# Reading a nanobody's interface with a PadR regulator

The target is a PadR N-terminal domain-containing transcription regulator from Eubacteriales. Its binding site spans a helix, neighbouring strands and a loop, and mixes aromatic side chains with charged ones.

Target sequence: MESRFAQQLKKGVLDMVVLRLICERDTYGYELLQELEKKGESFFRLKEGTLYPVLYRLEDNGLIRASWKTGEGRVSPKKYYQITEDGKRVLEEYQEIWERFSACVDRLCGEEGK

The binder is a 121-residue nanobody, numbered sequentially along the chain rather than by an antibody scheme.

Starting sequence: EVQLVESGGGLVQPGGSLTLSCAASGFSSRVILEAWYRQAPGKKRELVAGIDNRGTIAYMDSVKGRFTISRDNAKNSVYLQMNSLRAEDTAVYYCARFPTGDLGENNVEHWGQGTLVTVSS

Predicted starting complex, target first:
Amino acid sequence: MESRFAQQLKKGVLDMVVLRLICERDTYGYELLQELEKKGESFFRLKEGTLYPVLYRLEDNGLIRASWKTGEGRVSPKKYYQITEDGKRVLEEYQEIWERFSACVDRLCGEEGK
Amino acid sequence: EVQLVESGGGLVQPGGSLTLSCAASGFSSRVILEAWYRQAPGKKRELVAGIDNRGTIAYMDSVKGRFTISRDNAKNSVYLQMNSLRAEDTAVYYCARFPTGDLGENNVEHWGQGTLVTVSS
């Protein structure tokens, strides 16, 4: 069972991580779930109900946009996400905040000589 | 306790029009992703049109230009305006709600009970 601490850490960074993955390429929800699990080495193994609220929030905030794409024949339409210019700007901000925050945590918890 | 309730079905002559509505109740959040499916006698249930939380629309080719899907988020309702109706549009129409952006039948979280549309002379 995953610890409450790990759950809170994931909750705090999930918007940034999802936004980053969409920045790397246009994608849809199922593919994102698989990519998160693969690149997160099982740390980011999410339940279905966790990812989609993040996507809705990012979309509502104008950080990503969507289009429907269909394949040949009877393949159902899938909602693909693409990062917006606002999204790129916010992602850079999030990554800067994360870098500063993580460095501070490392100093407070590390063995630096101060 | 969640429900999707369709209405507006009936008998109409070829070339006529109908408006179907789907009212959602018992959901704790606004309607996010909805679609209309239909099932004609002896056929598999098929997607007709879908709409996402921002109003982005997908139509199947067979209804494009004749049907219009729309939503009213304040009323938690989705509508299907059907124009230029044909005999092959005769079916039971179901509204469906999806947790994700894949409108495949296997991904439906909640189905309505269905409303019958008959297009006949």
């Amino acid at each position: 069972m995953e610890s409450r601490f790990a759950q809170q850490l994931k909750k705090g960074v999930l918007d940034m991580v999802v936004l980053r993955l969409i920045c790397e390429r246009d994608t849809y929800g199922y593919e994102l779930l698989q990519e998160l699990e693969k690149k997160g080495e099982s740390f980011f193994r999410l339940k279905e109900g966790t990812l989609y609220p993040v996507l809705y929030r990012l979309e509502d905030n104008g950080l990503i946009r969507a289009s429907w794409k269909t394949g040949e024949g009877r393949v159902s339409p899938k909602k693909y996400y693409q990062i917006t210019e606002d999204g790129k700007r916010v992602l850079e901000e999030y990554q800067e905040i994360w870098e500063r925050f993580s460095a501070c945590v490392d100093r407070l918890c590390g063995e630096e000589g101060k | 306790e969640v429900q999707l309730v369709e209405s507006g079905g009936g008998l109409v002559q070829p070339g006529g029009s109908l408006t179907l509505s789907c009212a959602a109740s018992g959901f704790s959040s606004r309607v996010i992703l909805e679609a209309w499916y239909r099932q004609a006698p002896g056929k598999k249930r098929e997607l007709v049109a879908g709409i996402d939380n921002r109003g982005t629309i997908a139509y199947m080719d067979s209804v494009k230009g004749r049907f219009t899907i729309s939503r009213d988020n304040a009323k938690n309702s989705v509508y299907l305006q059907m124009n230029s109706l044909r005999a092959e549009d005769t079916a039971v129409y179901y509204c469906a709600r999806f947790p994700t952006g894949d409108l495949g039948e296997n991904n439906v979280e909640h189905w309505g009970q269905g409303t019958l549309v008959t297009v006949s002379s």

Every structure here is predicted, and every effect on binding is judged from those models rather than measured. Each design edits the incumbent, the best variant so far, and its edits carry forward only if it takes that place.

## The CDR loops and the target's strands

The first design, L103I, changes a CDR3 leucine that rests against target Trp68 and Pro77 and shares a backbone hydrogen bond with the proline. Introduced into the binder, it gives a lower predicted affinity. The model finds no reliable placement for this variant. Isoleucine branches closer to the backbone than leucine, which may disturb that close pairing.

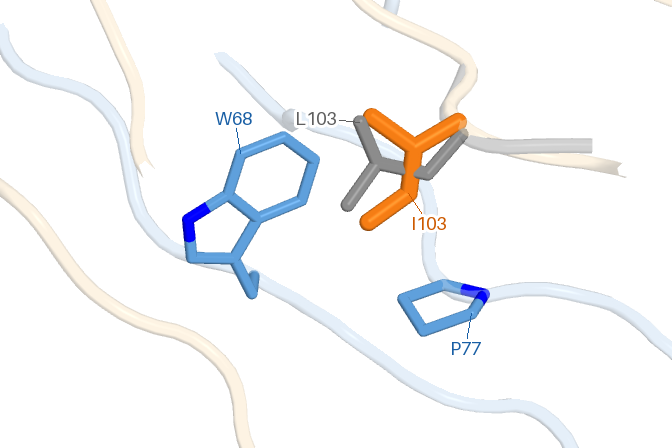
L103I beside target Trp68 and Pro77, with the old side chain gray, the new one orange and target residues blue. Each close-up shows one of several predicted models, with close polar atoms joined by dashes; the discussion ignores those that don't recur across predictions.

R54L replaces a CDR2 arginine lying against target Glu59. Carrying it, the binder is predicted to bind like the incumbent. Leucine still touches Glu59, although binder Asp52 loses its packing and Asn53 its hydrogen bond to target Lys79. The positive charge seems dispensable in this setting.

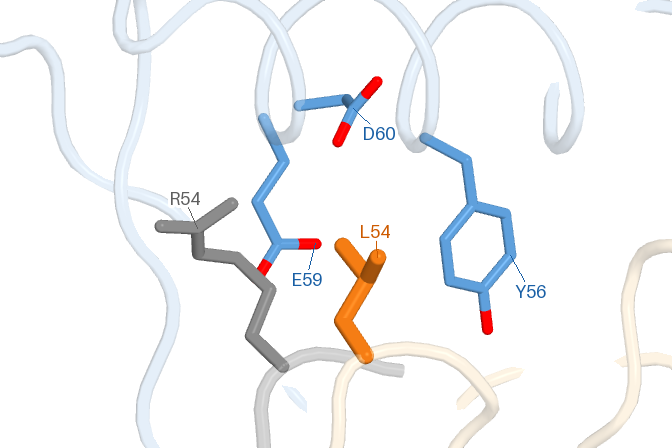
R54L near target Tyr56, Glu59 and Asp60.

D102E lengthens a CDR3 aspartate that hydrogen-bonds to target Ser76 and forms a salt bridge with Lys78. If this edit is made, binding is likely to be poorer. No dependable pose emerges. Since glutamate keeps the charge, the side chain's reach probably matters too.

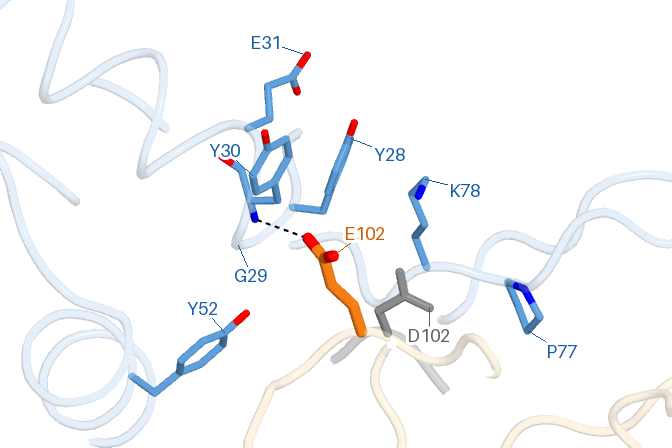
D102E with target residues including Tyr52, Pro77 and Lys78.

D52E+D102Y changes the same aspartate along with CDR2's Asp52, which touches target Trp68, pairs with Lys79 and sits near the like-charged Glu59. With both on the binder, computed affinity falls below the incumbent's. The placement is uncertain, and although each edit could disrupt a salt bridge, neither can be blamed individually.

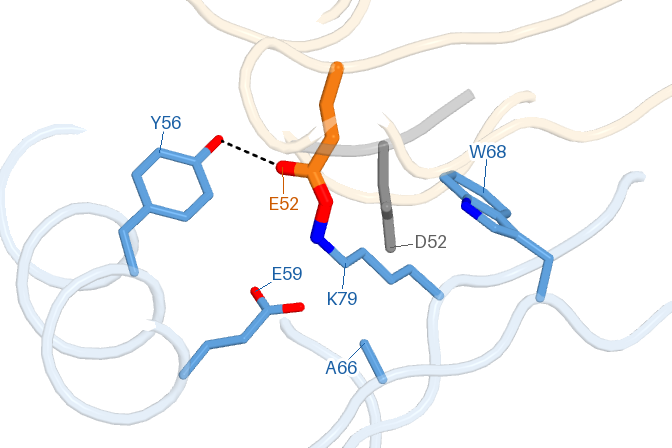
D52E with target Tyr56, Glu59, Ala66, Trp68 and Lys79.

D102T puts a small, neutral residue where aspartate engages target Ser76 and Lys78. In the modelled complex, this is an affinity-reducing change, again without a trustworthy pose. Taken with the glutamate result, it suggests that the site wants both aspartate's charge and its length.

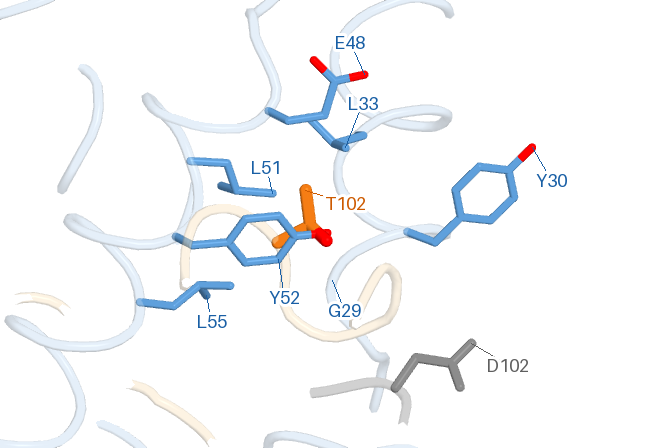
D102T laid onto the earlier design's pose, with target residues including Tyr30, Glu48 and Tyr52.

R30K swaps a CDR1 arginine that only grazes target Asp60. The edit leaves predicted affinity about where it was. Lysine makes no consistent contact, while binder Met60 picks up one with target Pro77. Position 30 is probably too peripheral for such a mild swap to count.

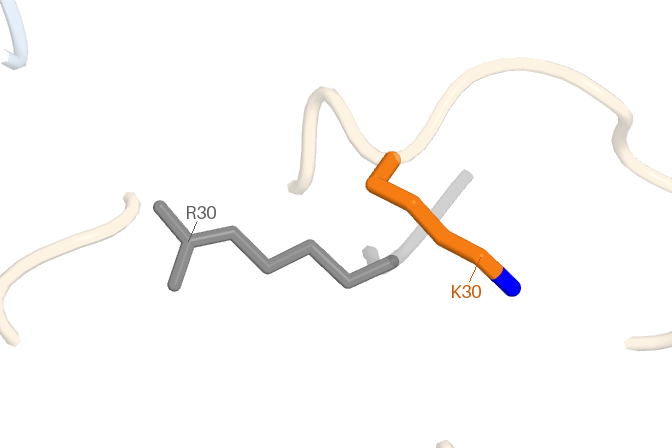
R30K with the old binder laid onto the new pose and no target residue close enough to draw.

D52Y places an aromatic ring where binder Asp52 meets target Trp68 and Lys79. Carrying it, the binder is expected to bind worse than the incumbent. The model cannot settle on a complex, but tyrosine necessarily gives up the salt bridge and may be too bulky as well.

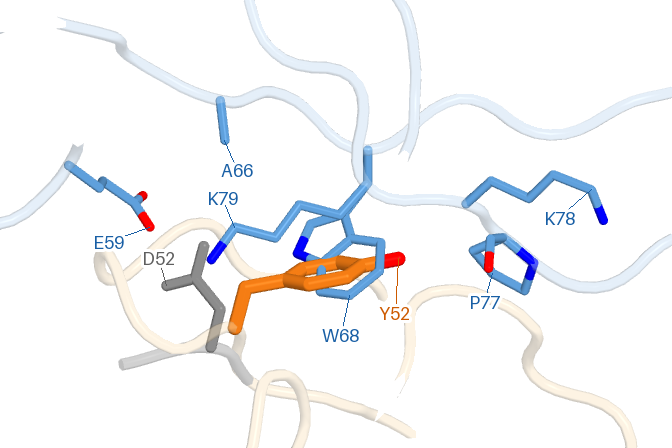
D52Y laid onto the earlier design's pose, with target residues including Glu59, Trp68 and Lys79.

## The tryptophan–proline patch and the CDR3 backbone

A58L enlarges a CDR2 alanine that touches target Trp68 and Pro77. If it is made, binding is likely to be far better, and this design becomes the incumbent. Leucine meets the same partners and plausibly covers their nonpolar rings more fully than a methyl group can. The gain comes even though binder Leu33 and Leu103 lose some packing and Gly104 loses its hydrogen bond to target Ser76.

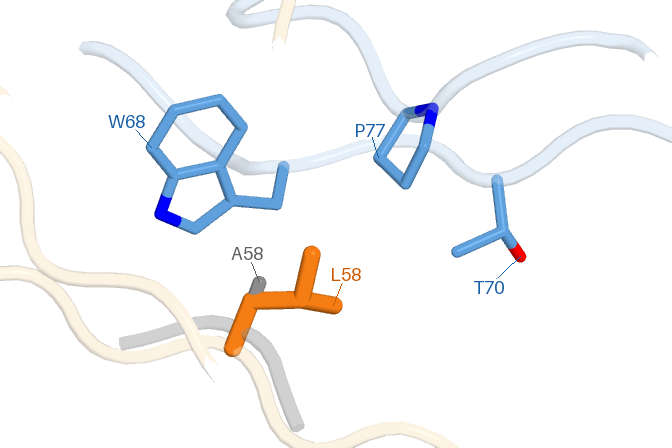
A58L with target Trp68, Thr70 and Pro77.

G101Q adds a side chain to a CDR3 glycine whose backbone pairs with that of target Lys79. With it on the binder, predicted affinity decreases. Glutamine keeps the backbone bond, lies against target Tyr52, Lys79 and Tyr81, and hydrogen-bonds to Tyr81, while contacts shift across CDR1 and CDR2. The added contacts do not explain the decline, though making room for a side chain may strain the loop.

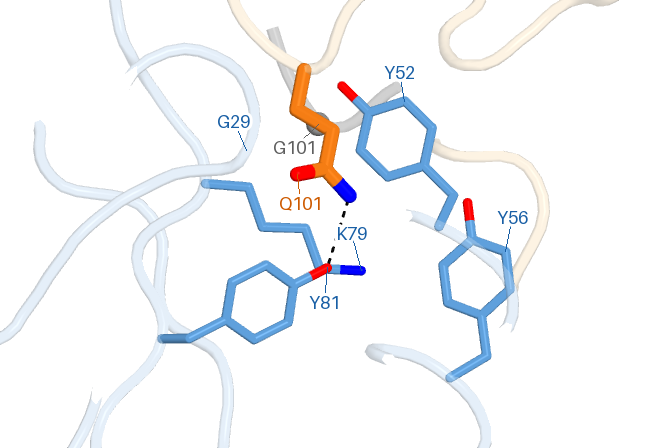
G101Q with target residues including Tyr52, Lys79 and Tyr81.

G104E changes another CDR3 glycine, now only brushing target Ser76. In the model, this is a strongly affinity-reducing change that leaves no credible pose. The loop may need glycine's flexibility, or may not tolerate another negative charge near binder Asp102. A residue with little contact is not always free to change.

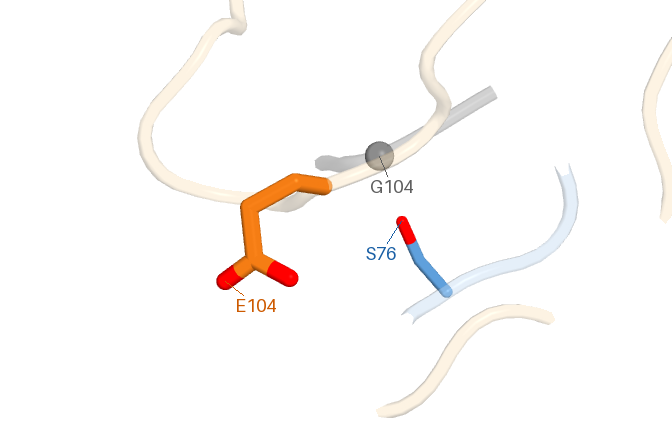
G104E beside target Ser76.

L58I+T100V alters both the leucine on target Trp68 and Pro77 and a CDR3 threonine against target Glu48 and Tyr52. Together, the edits improve predicted affinity, and both pass into the new incumbent. Each position keeps its partners, and binder Leu103 regains its packing against target Pro77. This design alone cannot divide the credit.

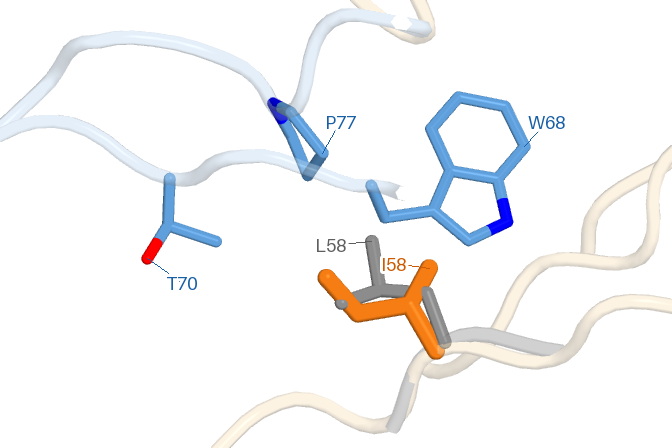
L58I with target Trp68, Thr70 and Pro77.

V100T restores threonine where valine meets target Glu48 and Tyr52, leaving binder Ile58 in place. Carrying it, the binder is predicted to bind worse than the incumbent, so Val100 stays. Threonine touches the same residues and has nearly the same shape, with a hydroxyl in place of a methyl. This isolates a benefit from valine, probably because partly burying a hydroxyl costs more than it returns here.

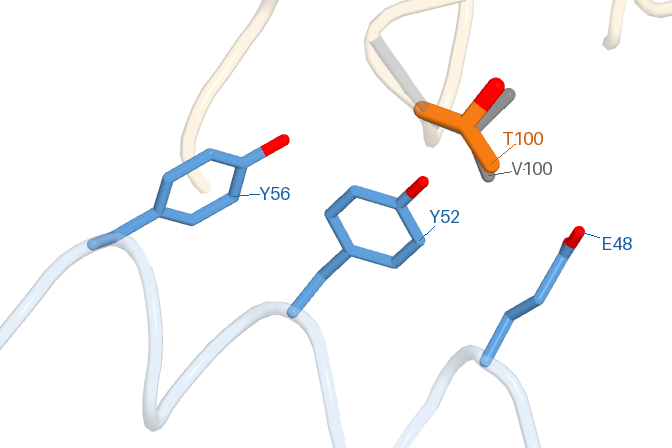
V100T with target Glu48, Tyr52 and Tyr56.

## The helix face and the strand edge

V31D puts a charge on a CDR1 position that leans on target Tyr56. If it is made, binding is likely to be comparable, and the incumbent stands. Aspartate keeps the packing and adds a hydrogen bond to Tyr56 through its backbone, which may merely replace a bond to water.

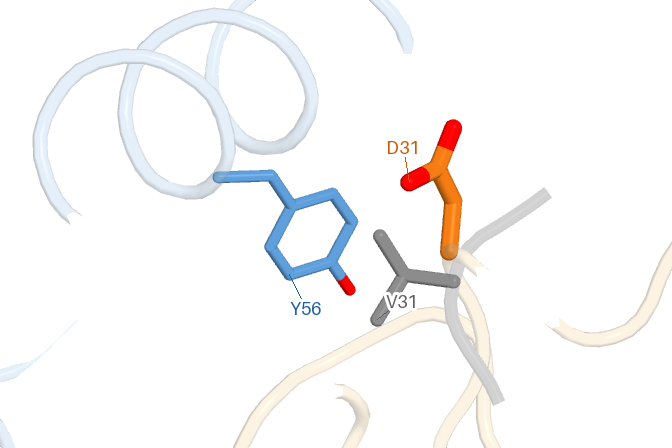
V31D beside target Tyr56.

V31D+T56A repeats that edit and trims CDR2's Thr56, which both touches target Trp68 and bonds to it through the backbone. With this pair, computed affinity roughly matches the incumbent's, and neither edit is kept. Asp31 behaves as before, while Ala56 retains the backbone bond but loses the packing. Threonine's side chain apparently contributes little.

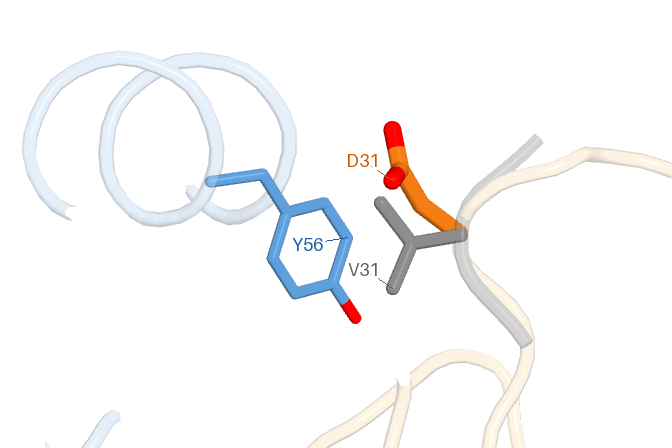
V31D, from the paired edit, beside target Tyr56.

T56L gives that same threonine position, beside target Trp68, a larger nonpolar side chain. In the modelled complex it is an affinity-enhancing change, and it joins the incumbent. Leucine stretches across target Ala66, Ser67 and Trp68, though its backbone bond is gone. Elsewhere, binder Ile32 reaches target Tyr52 and binder Arg54 forms a salt bridge with target Glu59, while binder Asp52 and Asn53 shed contacts. The likely advantage is coverage of strand surface that neither threonine nor alanine can reach.

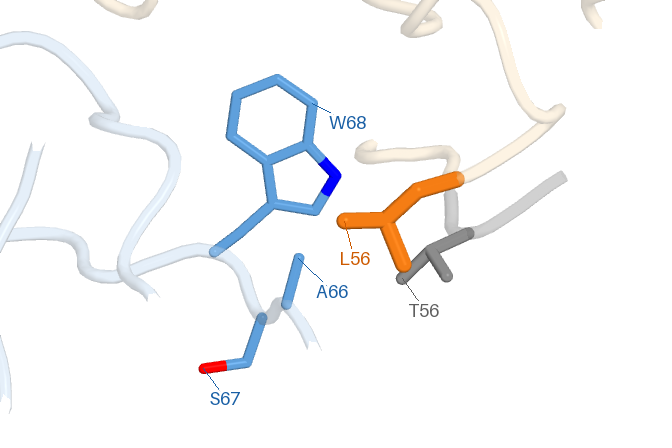
T56L with target Ala66, Ser67 and Trp68.

## Around target Tyr52, Trp68 and Lys79

G101S adds a small polar side chain to the glycine whose backbone now bonds to target Tyr52 and Lys79. Introduced into the binder, it compromises predicted affinity. Serine keeps those bonds and adds others to target Tyr52 and the backbone of target Gly29. As with glutamine, the contacts offer no explanation, which hints at a cost within the loop itself.

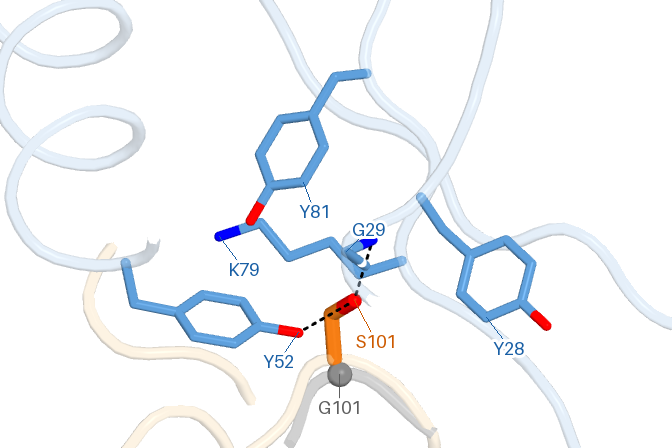
G101S with target residues including Gly29, Tyr52 and Lys79.

L33W enlarges a CDR1 leucine resting on target Trp68. Carrying it, the binder is predicted to bind far worse than the incumbent. Tryptophan reaches target Tyr52, Trp68 and Lys79. Binder Val31 and Asp52 gain packing, but binder Ile32 loses its contact with target Tyr52. The large ring may crowd the middle of the interface and spoil its neighbours' fit.

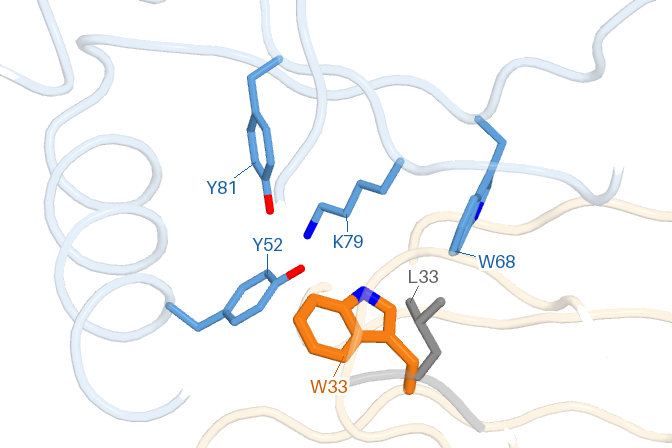
L33W with target Tyr52, Trp68, Lys79 and Tyr81.

I57A shortens a CDR2 isoleucine that holds target Trp68 through a backbone hydrogen bond. If it is made, binding is expected to be much the same, so Ile57 remains. Alanine makes the same bond, as one would expect of an interaction that needs no side chain.

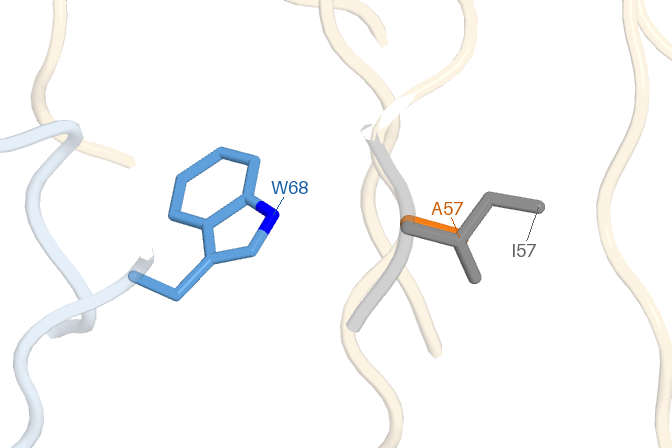
I57A beside target Trp68.

G101L tries a hydrophobic residue at the glycine bonded to target Tyr52 and Lys79. With it on the binder, modelled affinity falls below the incumbent's. Leucine contacts target Tyr52, Lys79 and Tyr81, keeping the backbone bond to Lys79 but not the one to Tyr52. Binder Arg30 finds target Gly49, while binder Val100 leaves target Glu48. Small, polar and nonpolar replacements all rank lower, suggesting that the loop prefers glycine's compactness or backbone freedom.

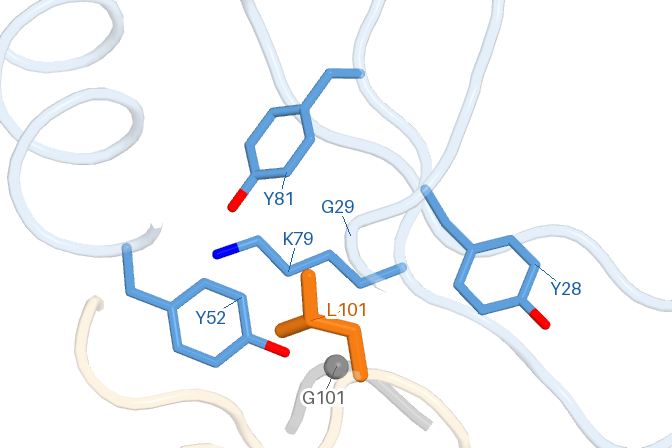
G101L with target residues including Tyr52, Lys79 and Tyr81.

## The whole interface

The best design overall carries T56L+A58I+T100V relative to the start. It is predicted to bind far better than the starting nanobody, and its interface is modelled with confidence.

Final sequence: EVQLVESGGGLVQPGGSLTLSCAASGFSSRVILEAWYRQAPGKKRELVAGIDNRGLIIYMDSVKGRFTISRDNAKNSVYLQMNSLRAEDTAVYYCARFPVGDLGENNVEHWGQGTLVTVSS

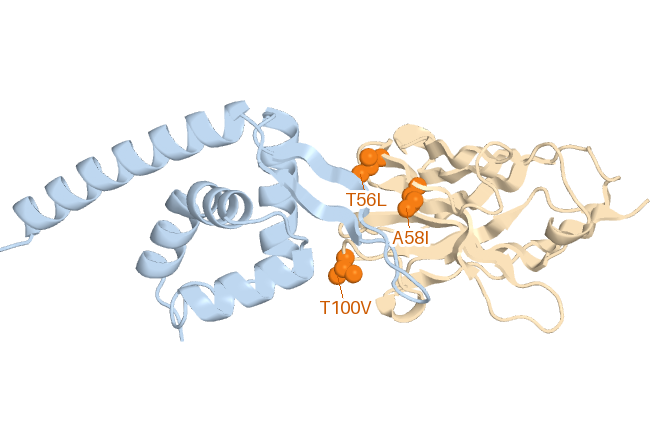
The final complex, with the target pale blue, the binder pale orange and side chains that differ from the start as orange spheres.

The predictions favor medium-sized aliphatic side chains around target Trp68 and Pro77: leucine at binder position 56, leucine or isoleucine at 58, and the existing leucines at 33 and 103. Against the target's helix, they prefer valine to threonine at binder position 100.

They also favor keeping binder Asp52 and Asp102, which pair with target Lys79 and Lys78 respectively, and the CDR3 glycines at 101 and 104, whose backbones hydrogen-bond to the target. Binder positions 30, 31, 54 and 57 tolerate the substitutions tried, with no predicted gain.

The models argue against bulky aromatics at binder positions 33 and 52, a longer or neutral residue at 102, isoleucine at 103, and side chains on either of those glycines. They favor extra nonpolar coverage from CDR2, with the closely paired CDR3 backbone left undisturbed.